Client: The target is a histidine kinase from Nitrososphaerota, possibly just one domain of it: MTTAIVIDDVDTVDVFCEYLDLKNIQVLGRGHNGKSAVELYEKYRPDVVFLDLMMPEYDGFYGLENIRKVNPDSKVVIITADLRDDTAKRLSDLKPNRVFIKPYDIDKITQLLEKI

The starting minibinder is: MPRLSPREVAKAILKSAREIARSGDSRAIRRLARSVRRYIKRVSDKDEALRLVDVMLLALAYLIVKFEGRDRELVREYRRYYYDFQRIYRRLER

The two are predicted to dock like this:
Amino acid sequence: MTTAIVIDDVDTVDVFCEYLDLKNIQVLGRGHNGKSAVELYEKYRPDVVFLDLMMPEYDGFYGLENIRKVNPDSKVVIITADLRDDTAKRLSDLKPNRVFIKPYDIDKITQLLEKI
Amino acid sequence: MPRLSPREVAKAILKSAREIARSGDSRAIRRLARSVRRYIKRVSDKDEALRLVDVMLLALAYLIVKFEGRDRELVREYRRYYYDFQRIYRRLER
């Protein structure tokens, strides 16, 4: 069974985790900032990380950068509400495995989950 | 009269979607969509309104996946609501 952690705000995490459960993805942990993302990654070493960028204090960029220091081959999928121009540049440098812009494109996300 | 907080509404949306998926009450989605739209009109905080629409979109995605291949007319109805709430999101987002 594919394992995951999900890092987003409290209410969005709950709903997204229900969706992942329907796709037989085991959510091992839930976090709400980039620091908890790194801590959960170190603890669980999941097959995939679902990570929002826009979080207070320790954002998703912090999470992605430090997870890649723990495991350069980590699989990180970014799901975020909006991208400014400087955000797009930073993402191109960090090379997440996939980026989805909210509002969710259910067909594209479902296709991704079938390949994991 | 007490009013539900945005967080309570988000949890109610998820609970309603689970009930719809379990019970097979195909008509409940229309009432849920109407209630969510009505509540969103009253929310003054734009970021909270966007978050609630996102929760509703995820709930609809859950229902679409649940009934795909099982009830084409119901899935078509859920997809119509899904697109309606996508338009709401984009309008609020500016």
């Amino acid at each position: 069974m594919t394992t995951a952690i999900v890092i987003d705000d409290v209410d969005t995490v709950d709903v997204f985790c229900e969706y992942l459960d329907l796709k037989n993805i085991q959510v091992l942990g839930r976090g709400h900032n980039g620091k908890s993302a790194v801590e959960l990654y170190e603890k669980y070493r999941p097959d995939v990380v679902f990570l929002d960028l826009m979080m207070p204090e320790y954002d998703g960029f912090y999470g992605l950068e430090n997870i890649r220091k723990v495991n350069p081959d980590s699989k990180v999928v970014i799901i975020t509400a909006d991208l400014r121009d400087d955000t797009a540049k930073r993402l191109s440098d960090l090379k997440p495995n996939r980026v989805f812009i909210k509002p969710y494109d259910i067909d594209k996300i479902t296709q991704l989950l079938e390949k994991i | 009269m007490p009013r539900l907080s945005p967080r309570e509404v988000a949890k109610a949306i998820l609970k309603s979607a689970r009930e719809i998926a379990r019970s097979g009450d195909s008509r409940a989605i229309r009432r849920l969509a109407r209630s969510v739209r009505r509540y969103i009109k009253r929310v003054s905080d734009k970021d909270e309104a966007l978050r609630l629409v996102d929760v509703m979109l995820l709930a609809l995605a859950y229902l679409i996946v649940k009934f795909e291949g099982r009830d084409r007319e119901l899935v078509r109805e859920y997809r119509r609501y899904y697109y309606d709430f996508q338009r709401i999101y984009r309008r609020l987002e500016r």

Where do they meet?

Consultant: The target offers a hydrophobic patch of V15, F16, Y19, L22 and I106 beside a loop carrying K102, P103 and Y104, with acidic D11, E18 and D107 around it. The binder faces this site with helices 1, 3 and 4. All structures and binding effects here are computed, and none has been tested experimentally. Each variant is compared with the reference, the best design so far.

Client: Binder L58, in helix 3, rests against target T12, V15, F16 and Y104. Is L58Y predicted to be good or bad for binding?

Consultant: Bad. The variant has no reliable bound arrangement, so its contacts are unknown. Tyrosine is larger than leucine and carries a polar hydroxyl, which may fit poorly among these mostly nonpolar neighbors.

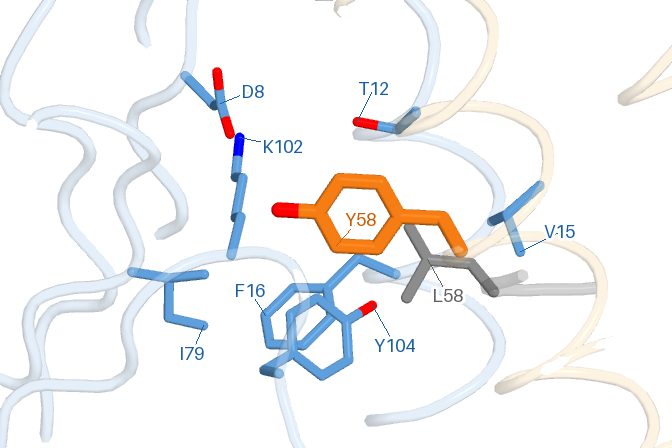
L58Y beside target T12, V15, F16 and Y104, with the old side chain gray, the new one orange and target residues blue. Throughout, dashed lines are the polar contacts of just the one model drawn; only those that persist from model to model count as bonds in the text.

Client: Binder V55, also in helix 3, only grazes target D11. Is V55I expected to hurt binding?

Consultant: No, it is predicted to help. I55 settles against D11, although binder R18 loosens its packing with target E18. The extra carbon probably closes a small gap. This variant becomes the reference.

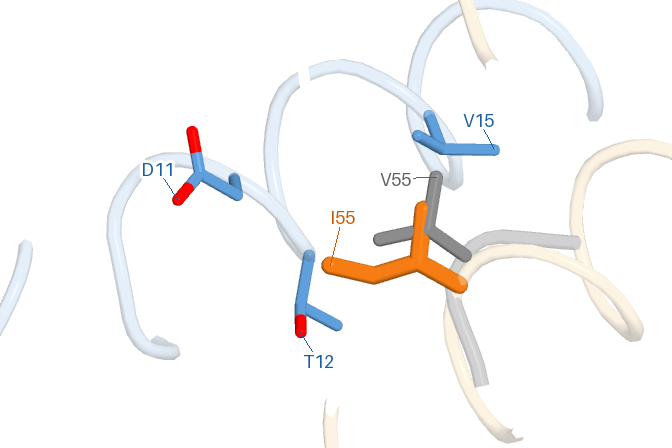
V55I with target D11, T12 and V15.

Client: Binder A61 touches target I106, and Y89, in helix 4, lies against K102 and P103. Is the variant with A61G and Y89D predicted to bind more tightly than the reference?

Consultant: No, far less tightly, and its position on the target is uncertain. Aspartate cannot cover a proline as an aromatic ring can, and glycine may loosen the helix. Either swap could be responsible.

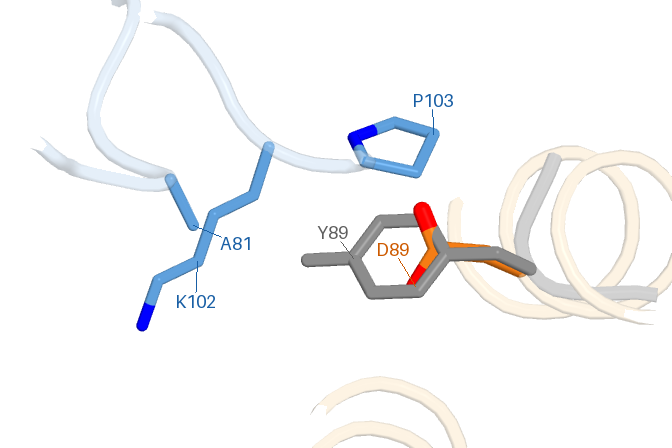
Y89D near target A81, K102 and P103, with the variant laid onto the earlier design's pose.

Client: Binder A10, in helix 1, touches target D11, while Y82 leans on I106 and hydrogen-bonds to the Y104 backbone. With A10V and Y82R, would predicted binding suffer?

Consultant: Yes, severely, and no dependable complex emerges. A flexible arginine may be unable to supply both the packing and the well-placed hydrogen bond, but valine could also be crowding D11.

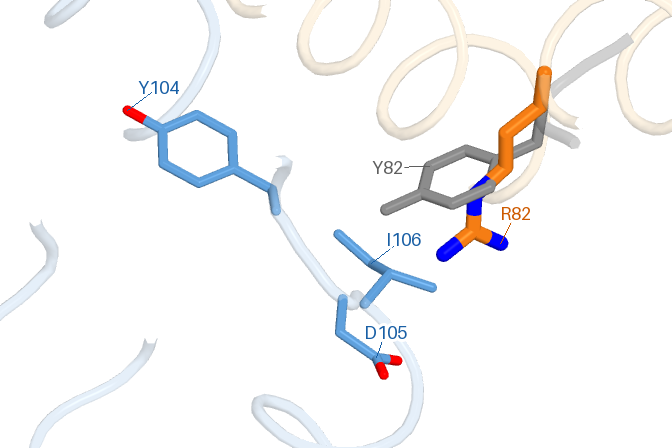
Y82R with target Y104, D105 and I106.

Client: Binder R51 brushes target D9. D54 contacts K102 and Y104, forming a salt bridge with K102, and L58 meets V15, F16 and Y104. Do R51N, D54Y and L58I together strengthen or weaken the modeled complex?

Consultant: They weaken it greatly, leaving the binding mode unresolved. The swaps remove charges that complement the target and reshape a central side chain, and their effects cannot be separated.

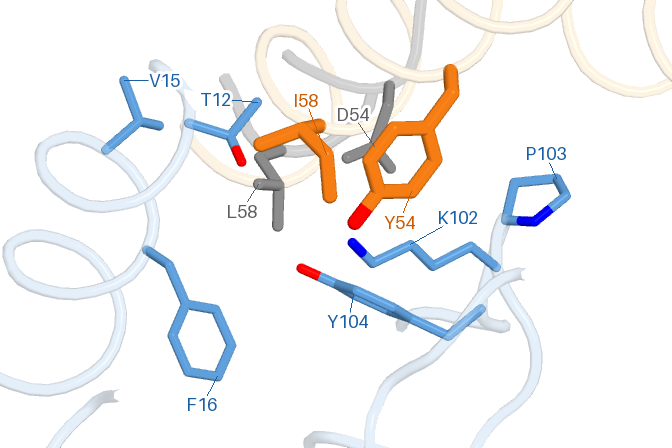
L58I and D54Y with target V15, F16, K102, P103 and Y104.

Client: Binder R7 and R18 form salt bridges with target D11 and E18, respectively, and Y89 covers K102 and P103. Are R7Y, R18M and Y89V together good or bad for predicted binding?

Consultant: Very bad, with no trustworthy placement of the binder. Tyrosine and methionine cannot make those salt bridges, and valine has less reach than the ring it replaces. Any of these changes could matter.

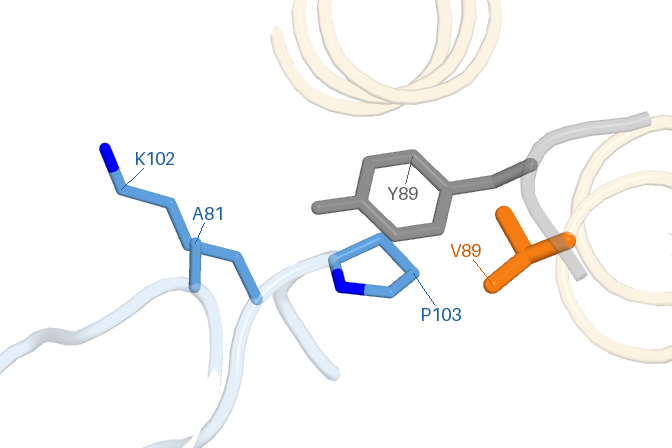
Y89V near target A81, K102 and P103.

Client: Binder S23 has no lasting contact with the target, while Y62, in helix 3, sits against E18 and L22. Are S23T and Y62I expected to hurt binding?

Consultant: No, the predicted gain is large, and both enter the reference. I62 keeps those neighbors and adds Y19, while T23 stays off the interface. Binder L14 and R18 now nestle against target E18, and R51 against D9, although K66 leaves L22. Compact isoleucine may let the helices seat more closely, but an indirect contribution from T23 remains possible.

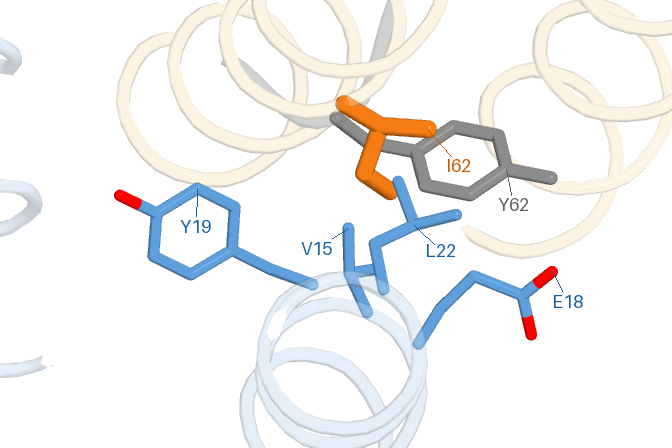
Y62I with target V15, E18, Y19 and L22.

Client: Binder I55 now touches target D11 and V15. Is the I55L variant predicted to bind more tightly than the reference?

Consultant: No, far less tightly. L55 keeps D11 but loses V15. In helix 1, binder A10 parts from D11, and L14 from D14 and E18. Leucine is the same size but branches farther out, which in these surroundings may disturb the seating of the neighboring helix.

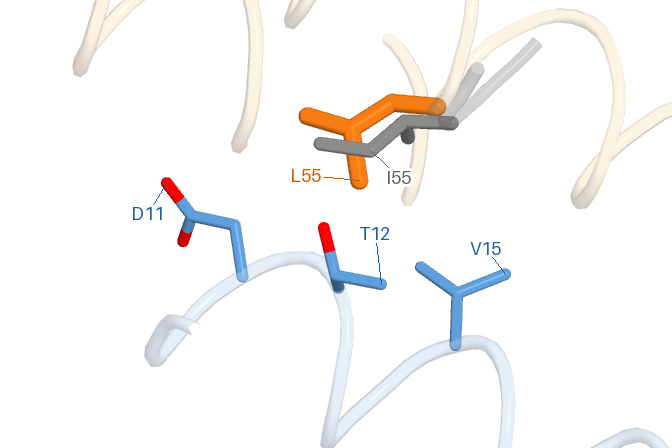
I55L with target D11, T12 and V15.

Client: Binder R7 pairs its charge with target D11. If R7K were made, would modeled binding suffer?

Consultant: Yes, heavily. K7 holds no stable target contact, and binder A10 and L14 lose the same contacts as with I55L. Charge alone seems insufficient: arginine's longer reach and broad hydrogen-bonding tip may be what secures this end of helix 1.

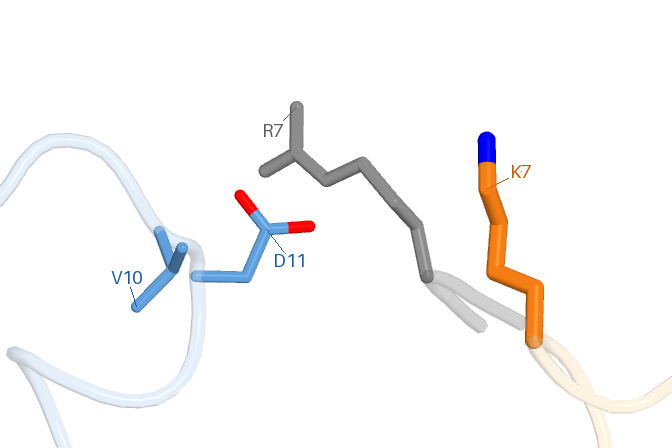
R7K with target V10 and D11.

Client: Binder L58 lies against target V15, F16 and Y104 in the current reference. Does L58Y strengthen or weaken this complex in the predictions?

Consultant: It weakens it sharply. Y58 keeps those neighbors, adds T12 and hydrogen-bonds to Y104. However, binder D54 loses its packing with Y104, L57 with P103, and R18 with E18. The ring probably makes room at its neighbors' expense, so a better-connected residue need not mean a better interface.

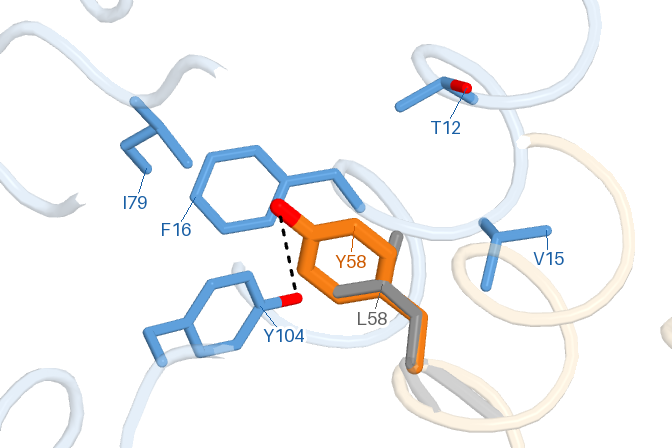
L58Y with target T12, V15, F16 and Y104.

Client: Binder R79, in helix 4, forms a salt bridge with target D107, and L58 sits by V15, F16 and Y104. Is L58Y with R79K predicted to be good or bad for binding?

Consultant: Very bad, and the docking is uncertain. L58Y alone already causes a large predicted loss, so this says little about whether lysine can serve at 79.

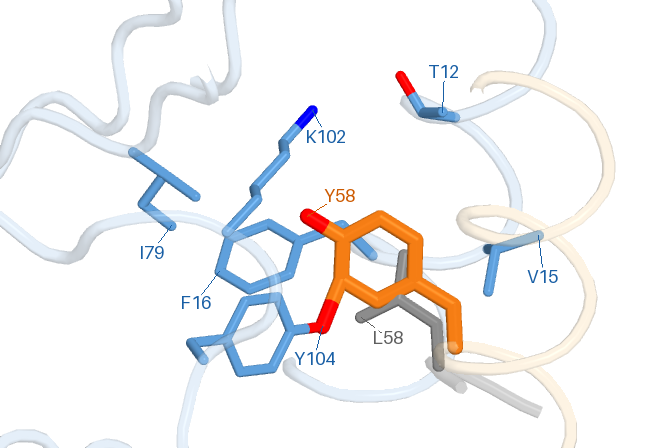
L58Y amid target T12, V15, F16, K102 and Y104.

Client: Take those same binder residues, L58 in the hydrophobic patch and R79 at target D107, plus Y89 over K102 and P103. Are L58Q, R79E and Y89W expected to hurt binding?

Consultant: Yes, badly, with no convincing bound structure. Glutamine brings a polar group into the patch, glutamate could repel D107, and tryptophan adds bulk by the loop. Each is a plausible cause, and none is isolated.

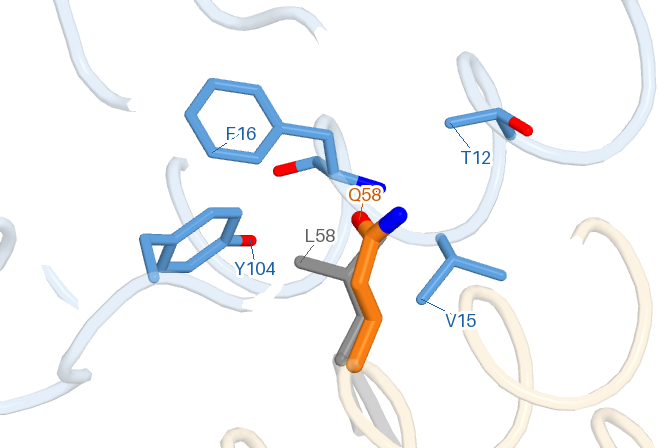
L58Q with target T12, V15, F16 and Y104.

Client: Binder A10 sits against target D11. Is the A10I variant predicted to bind more tightly than the reference?

Consultant: No, less tightly. I10 still touches D11, but binder L14 comes away from D14 and E18, and R18 packs less closely with E18. The larger side chain may prop helix 1 off the target.

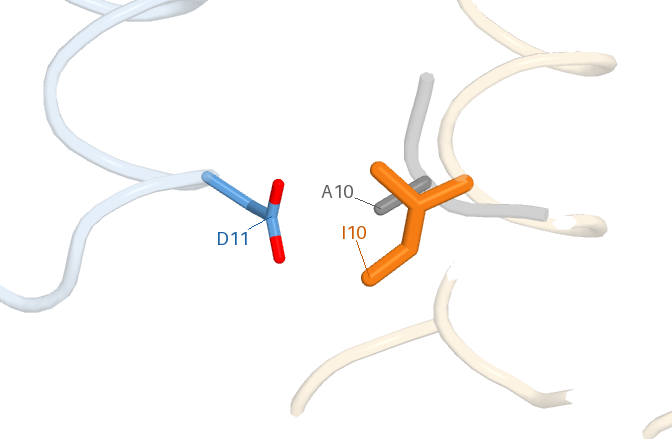
A10I beside target D11.

Client: Binder R18 lies along target E18 and forms a salt bridge with it. Would R18K make predicted binding suffer?

Consultant: No, it would actually improve, so K18 joins the reference. Lysine keeps both the packing and the salt bridge, and the contacts do not explain the gain. Compare R7K: the same swap fares differently depending on where it sits.

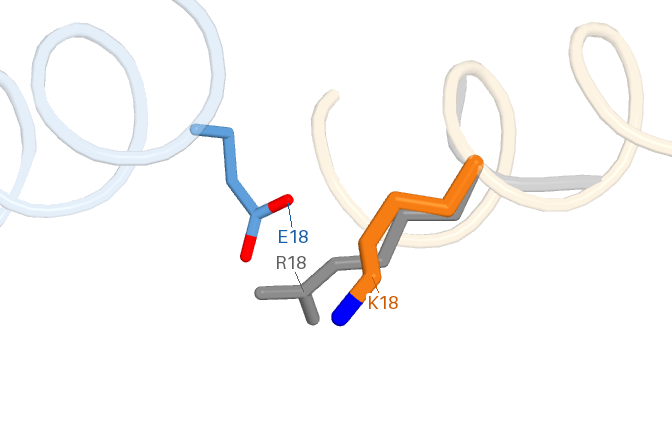
R18K with target E18.

Client: In helix 3, binder I55 contacts target D11, L57 skims P103, and A61 touches Y19 and I106. Do I55L, L57V and A61G together strengthen or weaken the modeled complex?

Consultant: They strengthen it, and all are carried forward. L55 reaches D11, T12 and V15, V57 fits against P103 and Y104, and G61 only grazes I106. Binder K66 regains L22 and Q86 gains P103, although D54 loses its salt bridge with K102. I55L alone was unfavorable in an earlier reference, so context matters. Smaller residues at 57 and 61 may let the helix settle to suit leucine, but no single swap can take the credit.

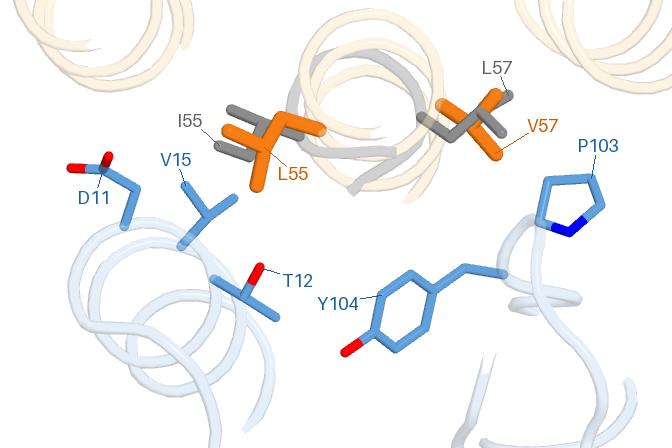
I55L and L57V with target D11, T12, V15, P103 and Y104.

Client: Binder L58 meets target V15, F16 and Y104, and V65 meets Y19 and L22. Q86 touches P103 and hydrogen-bonds to the Y104 backbone. Are L58R, V65L and Q86N good or bad for predicted binding?

Consultant: Very bad, and the binder cannot be placed reliably. Arginine brings charge into the hydrophobic patch, leucine adds bulk, and asparagine may fall short of the backbone. Their individual costs are unknown.

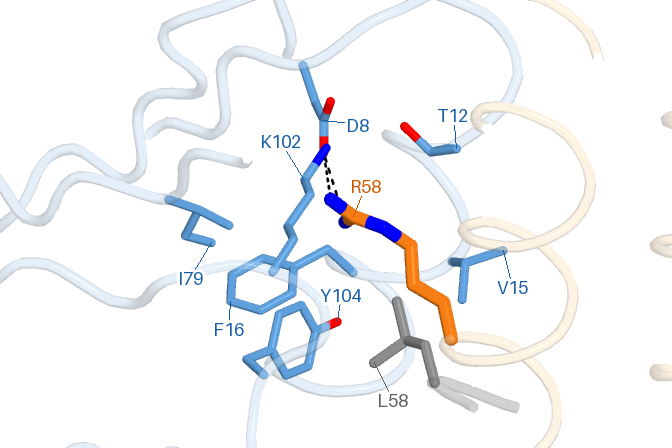
L58R among target T12, V15, F16 and Y104.

Client: Binder R72, in helix 4, makes no persistent contact with the target. Is R72E expected to hurt binding?

Consultant: No, predicted binding is essentially unchanged, and the reference stays. E72 also remains clear of the target, which probably explains why reversing the charge matters so little.

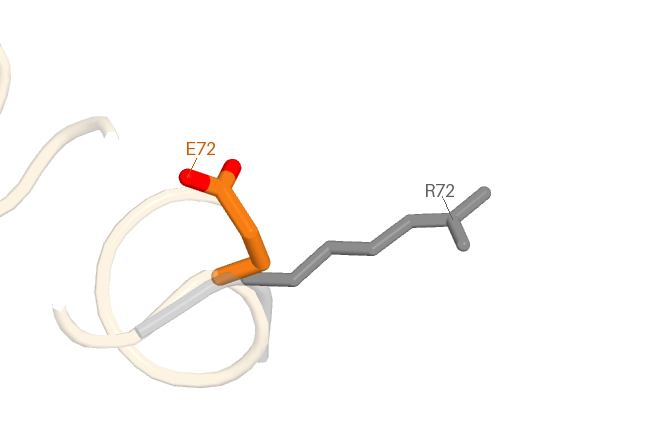
R72E, with no target residue close enough to be drawn.

Client: Which design comes out best?

Consultant: The one carrying R18K, S23T, V55L, L57V, A61G and Y62I. It is predicted to bind far better than the start, with a confidently modeled interface. Its sequence is: MPRLSPREVAKAILKSAKEIARTGDSRAIRRLARSVRRYIKRVSDKDEALRLVDLMVLALGILIVKFEGRDRELVREYRRYYYDFQRIYRRLER

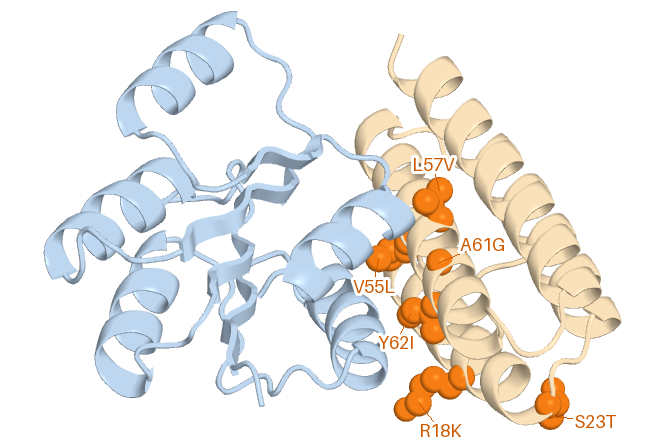
The final complex, with the target pale blue, the binder pale orange and side chains that differ from the start as orange spheres.

Client: So what does this target want from a binder?

Consultant: The predictions favor compact aliphatic side chains along helix 3. Binder L58 sits centrally against target V15, F16 and Y104, with I62 and V65 covering Y19 and L22. Leucine at 55 works alongside V57 and G61, while isoleucine is preferred in the earlier setting with L57 and A61.

In helix 1, they favor arginine at 7 for target D11, lysine at 18 for E18, and a small residue at 10, with L14 lying against D14, V15 and E18. In helix 4, binder Y82 and Q86 hydrogen-bond to the target backbone around Y104, Y89 covers K102 and P103, and R79 pairs with D107. Binder D54 also bonds to the Y104 backbone. These residues seem worth keeping, though they are only ever changed in combination.

The predictions argue against tyrosine at 58, isoleucine at 10 and lysine at 7, and no variant replacing L58 fares well. Above all, they favor side chains that fit without displacing their neighbors from the target.